Researcher: Which surface of the target does this binder cover?

Modeller: A largely hydrophobic patch of strands and neighbouring loops on ubiquitin domain-containing protein 7SL RNA1, from Brassicaceae. Every structure and effect on binding here comes from computation, not experiment.

Researcher: The target sequence is: MKLFFGEILSGSSFEIEVDKSDTLLLVKQKIEKSQNIPVSKQFLAVNGVVILRDDLNVEQCQIVQESRLQVFISPEQKNPNHNNDQVIQTSSTVQFS

The starting 76-residue minibinder is: MSLAELIEKLLRFFKERVEKSPLRRSLRLQREASTYVTIMLAAYRKAKDKKKMEKFLEKFVEKTKKRVDKIIKKEQ

The first step is Leu11→Trp + Lys15→Met + Arg31→Glu. On the binder's first helix, Leu11 rests against target Phe43, Val50 and Phe72, while Lys15 hydrogen-bonds to target Leu52 and pairs with Asp54. On its second, Arg31 grazes target Val49. Does this strengthen the predicted hold?

Modeller: No, predicted binding gets far weaker, with no reliable placement. Tryptophan may crowd the patch, and methionine cannot form lysine's salt bridge.

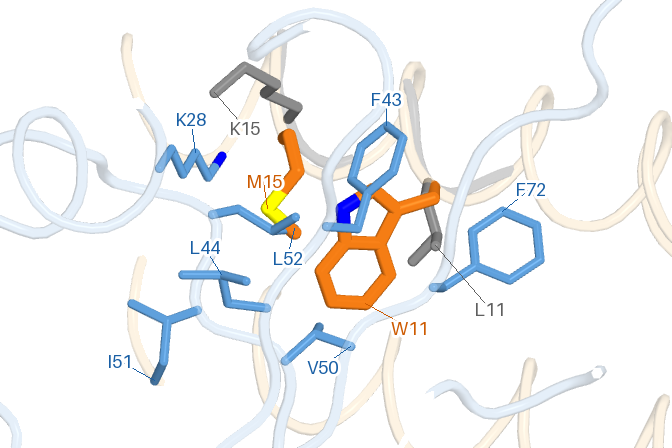
Leu11→Trp + Lys15→Met overlaid on the earlier pose, with old side chains gray, new ones orange and target residues, including Phe43 and Leu52, blue. In every panel, a dashed line is a polar contact in that particular model; the text follows the consensus of the predictions, so the two can differ.

Researcher: Arg12 contacts target Ser40, Phe43 and Ser74, and Leu23 brushes target Arg53. Is Arg12→Gln + Lys15→Phe + Leu23→Gln better or worse than the parent sequence, our best so far?

Modeller: Far worse, as modelled. Phe15 lies against target Leu52, but Gln12 hardly reaches target Phe43 and Gln23 makes no lasting contact. Lost hydrogen bonds probably contribute.

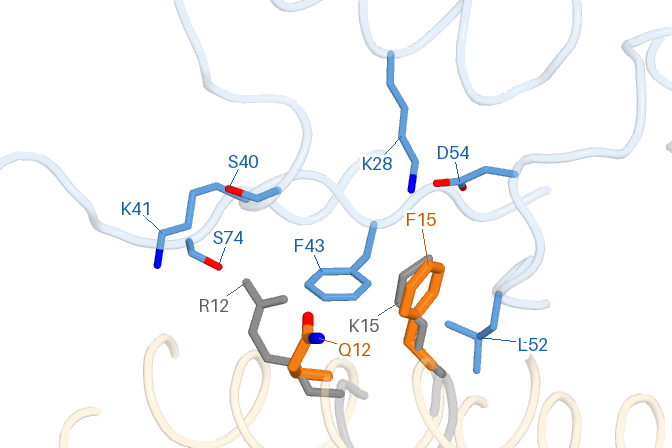
Lys15→Phe + Arg12→Gln near target Ser40, Phe43 and Leu52.

Researcher: On the second helix, Ser26 grazes target Arg53, Leu27 has no stable partner, and Ser34 hydrogen-bonds to the backbone of target Val50. Predict the consequence of Ser26→Ala + Leu27→Ala + Ser34→Gly for engagement.

Modeller: Stronger engagement is expected, and this becomes the parent sequence. Gln30 gains a backbone-to-backbone hydrogen bond with target Val50, while Arg31 and Ala33 settle against target Val49 and Val50, although Lys15 loses its salt bridge. Glycine may let the helix approach more closely, but its effect is not isolated.

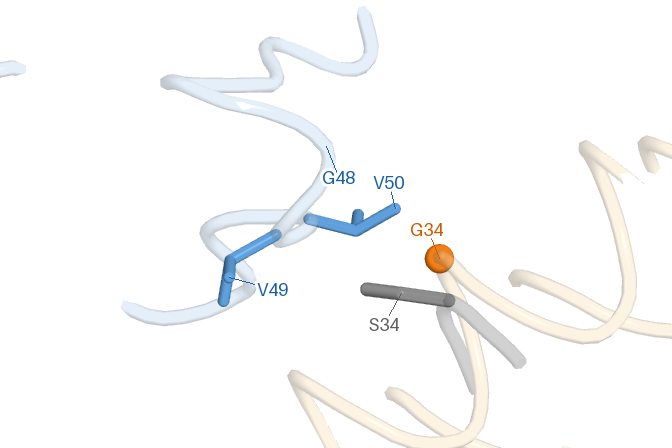
Ser34→Gly beside target Gly48, Val49 and Val50.

Researcher: Ala4 and Glu5 touch target Pro75, and Gln30 bonds to target Val50 and Leu52. Is the predicted effect of Ala4→Met + Glu5→Gln + Gln30→His on affinity positive, negative or null?

Modeller: Strongly negative, with no dependable complex predicted. Histidine's ring may fail to reproduce glutamine's hydrogen-bonding geometry.

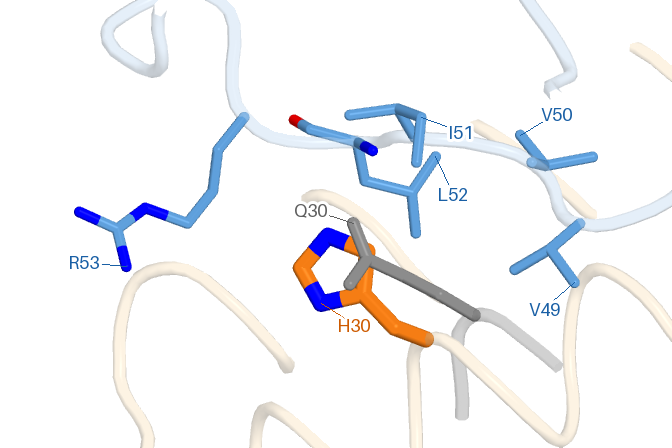
Gln30→His beside target Val50 and Leu52.

Researcher: Leu11 sits on the hydrophobic patch, while Phe14 and Leu23 skim target Leu52 and Arg53. Does Leu11→Val + Phe14→Gln + Leu23→His strengthen the hold?

Modeller: No, computed binding is much weaker and the placement uncertain. Valine may be too short for the patch, and losing phenylalanine could loosen the binder's own packing.

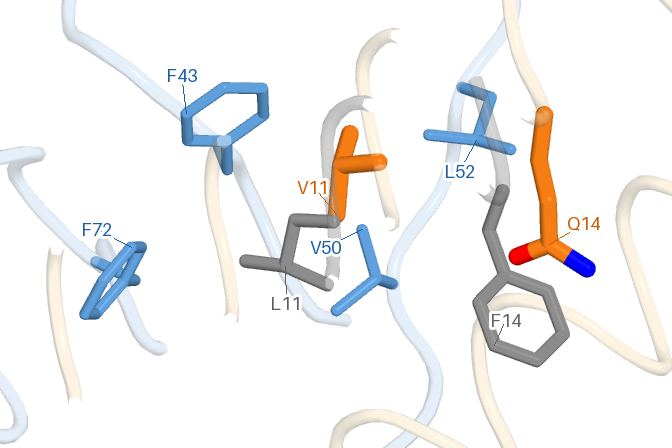
Leu11→Val + Phe14→Gln near target Phe43, Val50, Leu52 and Phe72.

Researcher: Take Leu11→Met + Lys15→Trp + Gly34→Ile. Leu11 covers the patch, Lys15 bonds to target Leu52, and Gly34 skims target Gly48 and Val50. Better or worse?

Modeller: Much worse in the prediction, with no trustworthy arrangement. Added bulk at 15 and 34 may hold the helices away.

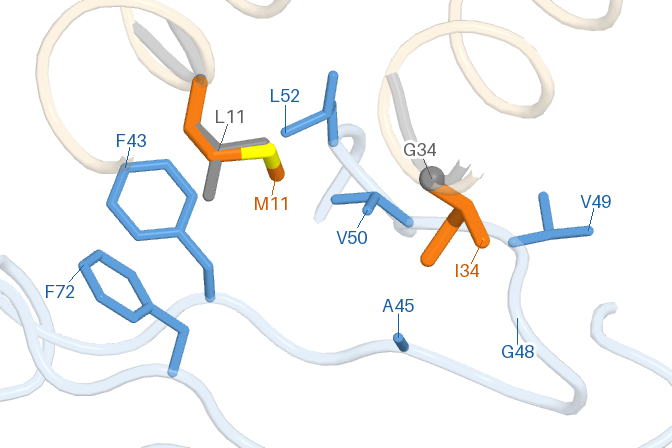
Leu11→Met + Gly34→Ile overlaid on the earlier pose near target Phe43, Gly48 and Val50.

Researcher: What about engagement after Lys15→Arg + Ala27→Ile + Gly34→Ser? Lys15 and Gly34 meet the target's Gly48–Leu52 loop, while Ala27 stays clear.

Modeller: Probably weaker, the prediction says. The binder shifts, and Arg15 lies near the similarly charged target Lys28. Ser34 regains its bond to target Val50, but Gln30's backbone bond and Ala33's packing there disappear. That fits the idea that glycine permits a closer fit.

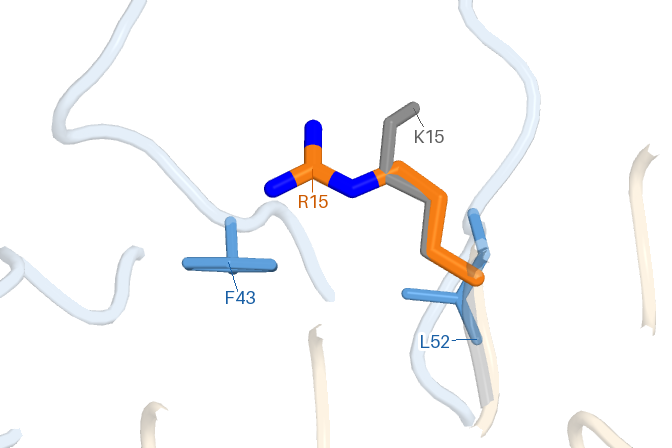
Lys15→Arg near target Phe43 and Leu52, with the old binder overlaid on the new pose.

Researcher: Arg12 bonds to the backbone of target Ser40, and Lys15 and Gln30 to that of target Leu52. Is Arg12→Ser + Lys15→Ala + Gln30→Glu positive, negative or null?

Modeller: Strongly negative for predicted affinity. Glu30 bonds to target Leu52 and Arg53 but lacks the Val50 bond, and Ser12 and Ala15 scarcely reach the surface. Shortening those side chains probably sacrifices useful contact.

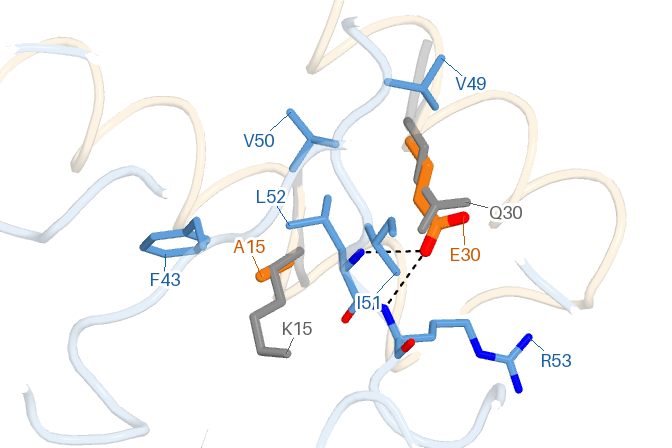
Gln30→Glu + Lys15→Ala near target Phe43, Leu52 and Arg53.

Researcher: Lys15 and Gln30 hold target Leu52, with Leu23 grazing target Arg53. Does Lys15→Glu + Leu23→Pro + Gln30→Glu strengthen binding?

Modeller: No, predicted binding stays roughly level, and the parent sequence stands. Glu30 forms a salt bridge with target Arg53, perhaps offsetting the hydrogen bond lost at 15. Since Glu30 is tolerated here, losing Arg12 becomes a likelier cause of the previous result.

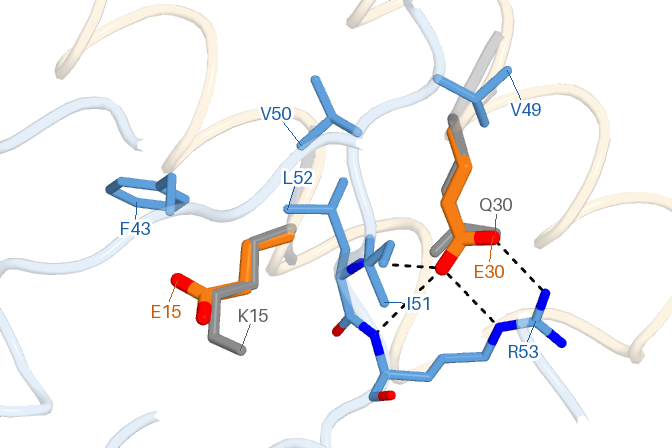
Gln30→Glu + Lys15→Glu near target Val50, Leu52 and Arg53.

Researcher: Glu5 touches target Pro75, Ile7 target Phe72, and Val18 target Leu52 and Arg53. Does Glu5→Asp + Ile7→His + Val18→Leu leave binding better or worse?

Modeller: Far worse by computation, without a convincing placement. Polar histidine may suit the aromatic surface poorly, and leucine may crowd the loop.

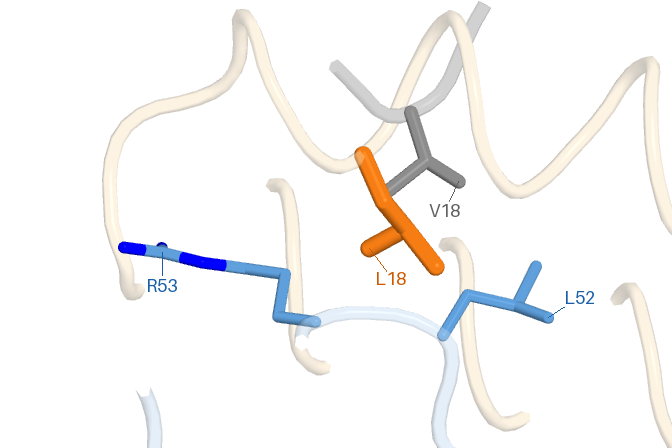
Val18→Leu beside target Leu52 and Arg53.

Researcher: Glu8 lies against target Phe72, Ser74 and Pro75, Glu5 shares that proline, and Leu23 brushes target Arg53. Predict engagement after Glu5→Arg + Glu8→Phe + Leu23→Gln.

Modeller: Much weaker engagement is expected. Phe8 now meets target Lys41, Phe43 and Ser74, while Arg12 and Gln30 lose their bonds to target Ser40 and Val50, respectively. The ring may disturb how both helices sit.

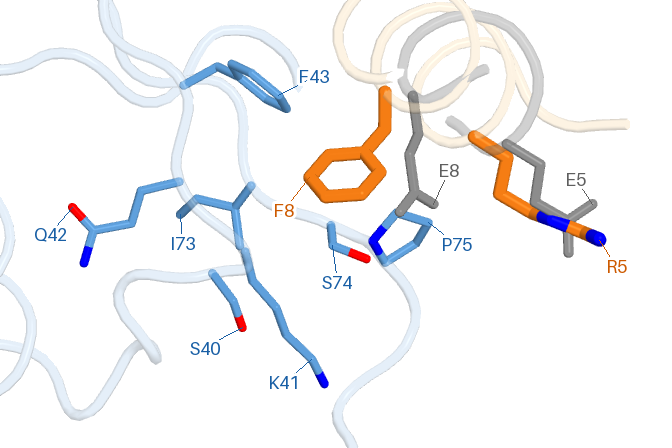
Glu8→Phe + Glu5→Arg near target Lys41, Phe43, Ser74 and Pro75.

Researcher: Arg12 and Gln30 bond to the target's backbone, and Gly34 skims its loop. Is Arg12→Trp + Gln30→Leu + Gly34→Lys positive, negative or null?

Modeller: Heavily negative for computed affinity, and no reliable complex emerges. The hydrophobic replacements probably forfeit hydrogen bonds, while lysine needs room that glycine does not.

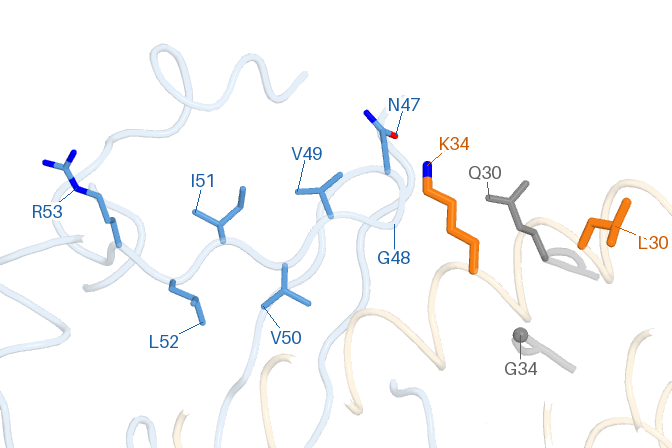
Gln30→Leu + Gly34→Lys along target Asn47 to Arg53.

Researcher: Glu8 rests on target Phe72, Ser74 and Pro75, Leu23 grazes target Arg53, and Leu41 meets target Ile8. Does Glu8→Asp + Leu23→Pro + Leu41→Val strengthen the hold?

Modeller: Yes, predicted binding strengthens, and all three replacements enter the parent sequence. Asp8 keeps the packing and adds a hydrogen bond to target Ser74. Pro23 has no lasting contact, and Val41 only brushes target Ile8 and Leu9. The shorter acid may be better positioned, though the credit could be shared.

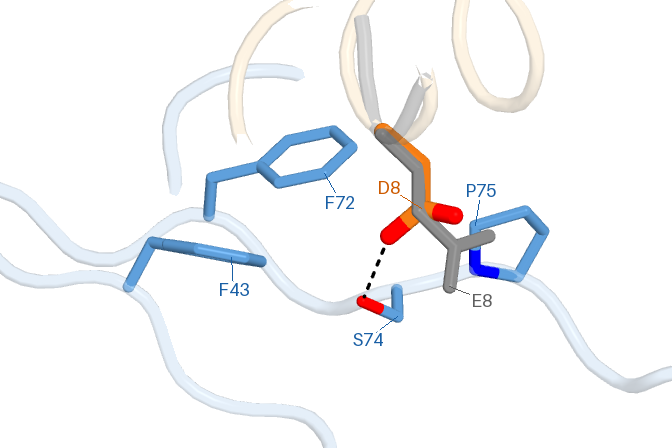
Glu8→Asp beside target Phe72, Ser74 and Pro75.

Researcher: Ala33 and Gly34 face target Val50, and Arg45 bonds to the backbone of target Ile8. Is Ala33→Lys + Gly34→Glu + Arg45→Tyr better or worse?

Modeller: Far worse, as modelled. The binder sits differently, with Tyr45 bonding to target Asp85 and Gln86. Long, charged side chains at 33 and 34 probably cannot fit against the original loop.

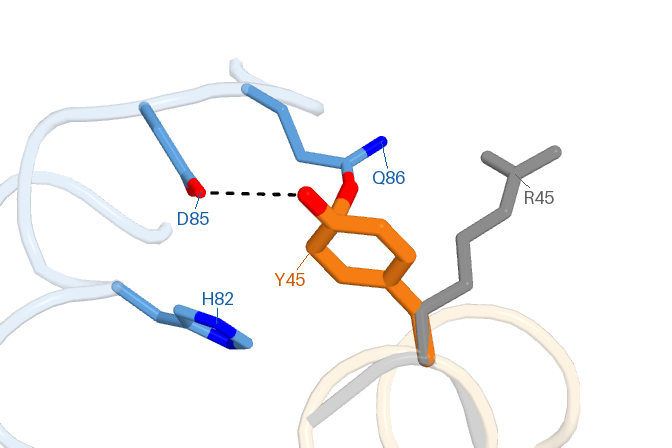
Arg45→Tyr near target His82, Asp85 and Gln86, with the old binder overlaid on the new pose.

Researcher: Asp8 bonds to target Ser74 and Gln30 to target Val50 and Leu52, while Lys65, on the third helix, stays clear. What follows from Asp8→Glu + Gln30→Glu + Lys65→Met?

Modeller: Probably weaker engagement, by prediction. Glu30 again pairs with target Arg53, but Glu8 lacks the bond to target Ser74, supporting the inference that aspartate's length matters.

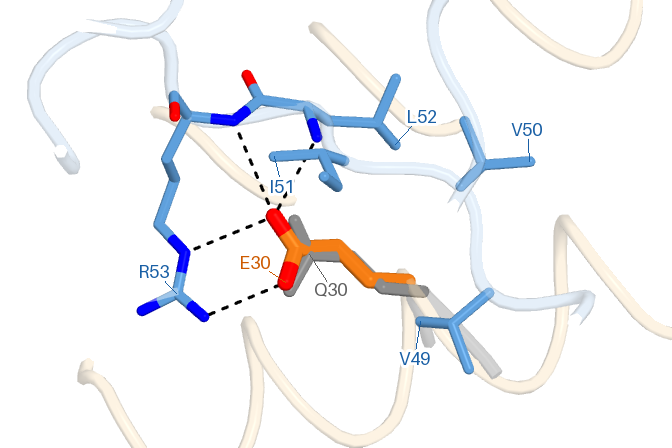
Gln30→Glu beside target Val50, Leu52 and Arg53.

Researcher: Leu3 meets target Leu9, Lys15 now only grazes target Phe43 and Leu52, and Arg45 bonds to target Ile8. Is Leu3→Val + Lys15→Leu + Arg45→Val positive, negative or null?

Modeller: Negative for predicted affinity. Val3 keeps its contact and Leu15 rests against target Leu52, but Val45 loses touch. Extra hydrophobic packing apparently fails to repay arginine's hydrogen bond.

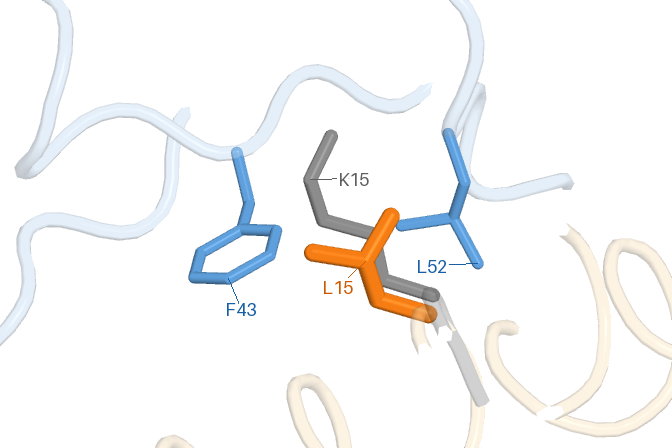
Lys15→Leu beside target Phe43 and Leu52.

Researcher: Glu5 touches target Pro75, while Lys15 brushes and Gln30 bonds to target Leu52. Does Glu5→Gln + Lys15→Phe + Gln30→Met strengthen binding?

Modeller: No, modelled binding is far weaker and the placement unresolved. Methionine lacks glutamine's hydrogen-bonding amide, and a ring at 15 may also interfere.

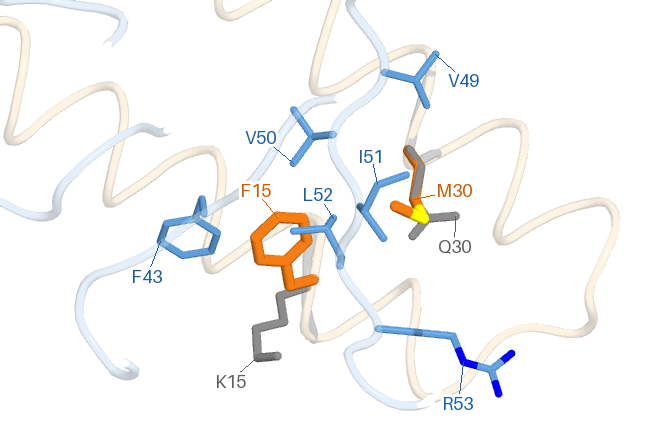
Gln30→Met + Lys15→Phe overlaid on the earlier pose near target Phe43, Val50 and Leu52.

Researcher: Ile7 lies on target Phe72, Lys15 skims target Phe43 and Leu52, and Val41 brushes target Ile8 and Leu9. Is Ile7→Gln + Lys15→Val + Val41→Thr better or worse?

Modeller: Much worse in the prediction, with no dependable contacts to explain it. Position 7 may need a hydrophobic side chain, and valine at 15 could destabilize the helix.

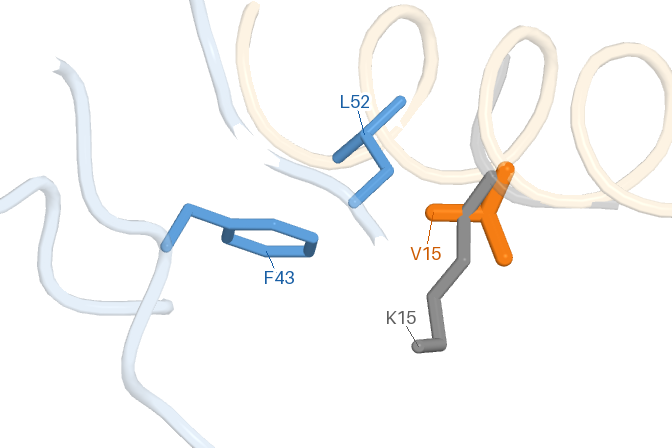
Lys15→Val beside target Phe43 and Leu52.

Researcher: Leu11 covers target Phe43, Val50 and Phe72, with Ala33 and Gly34 also facing that valine. Predict engagement after Leu11→Trp + Ala33→Thr + Gly34→Leu.

Modeller: Far weaker engagement is expected. Trp11 additionally reaches target Ile8, and Leu34 presses on target Ala45, Gly48 and Val50, but Gln30 leaves target Leu52. The added bulk seems to displace a useful interaction.

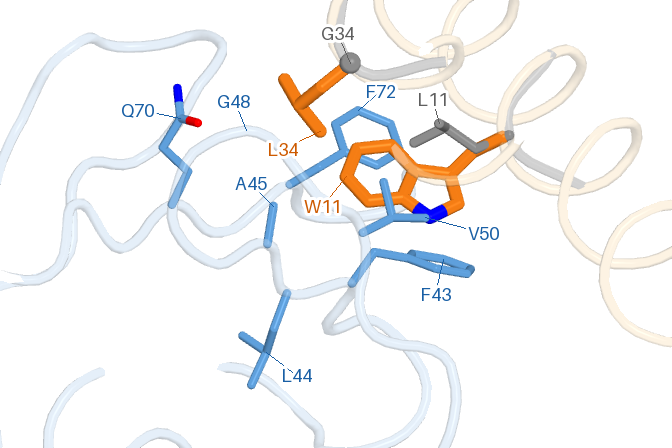
Leu11→Trp + Gly34→Leu near target Phe43, Ala45, Val50 and Phe72, with the old binder overlaid on the new pose.

Researcher: Which design comes out best overall?

Modeller: The one carrying Glu8→Asp + Leu23→Pro + Ser26→Ala + Leu27→Ala + Ser34→Gly + Leu41→Val. It is predicted to bind far better than the start, with a confidently modelled interface.

Its sequence is: MSLAELIDKLLRFFKERVEKSPPRRAARLQREAGTYVTIMVAAYRKAKDKKKMEKFLEKFVEKTKKRVDKIIKKEQ

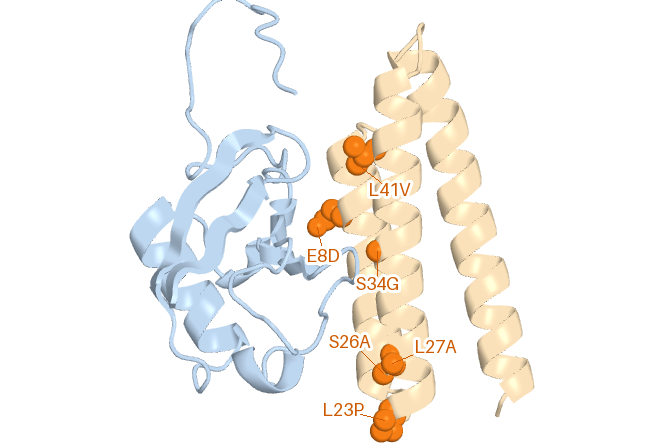
The final complex, with the target pale blue, the binder pale orange and side chains that differ from the start as orange spheres.

Researcher: What does this target want from a binder?

Modeller: The predictions favor medium-sized aliphatic side chains on the first helix: Leu11 over target Phe43, Val50 and Phe72, Ile7 on target Phe72, and Val18 against target Leu52 and Arg53. Around these, they favor hydrogen bonds from Asp8 to target Ser74, and from Arg12, Gln30 and Arg45 to the target backbone at Ser40, Leu52 and Ile8, respectively. Beside target Val50, they favor tiny Ala33 and Gly34.

Because the replacements come in groups, each preference is an inference. Still, the predictions argue against bulk at 33 and 34, polar residues at 7, resizing Leu11, and trading those hydrogen bonds for extra hydrophobic contact.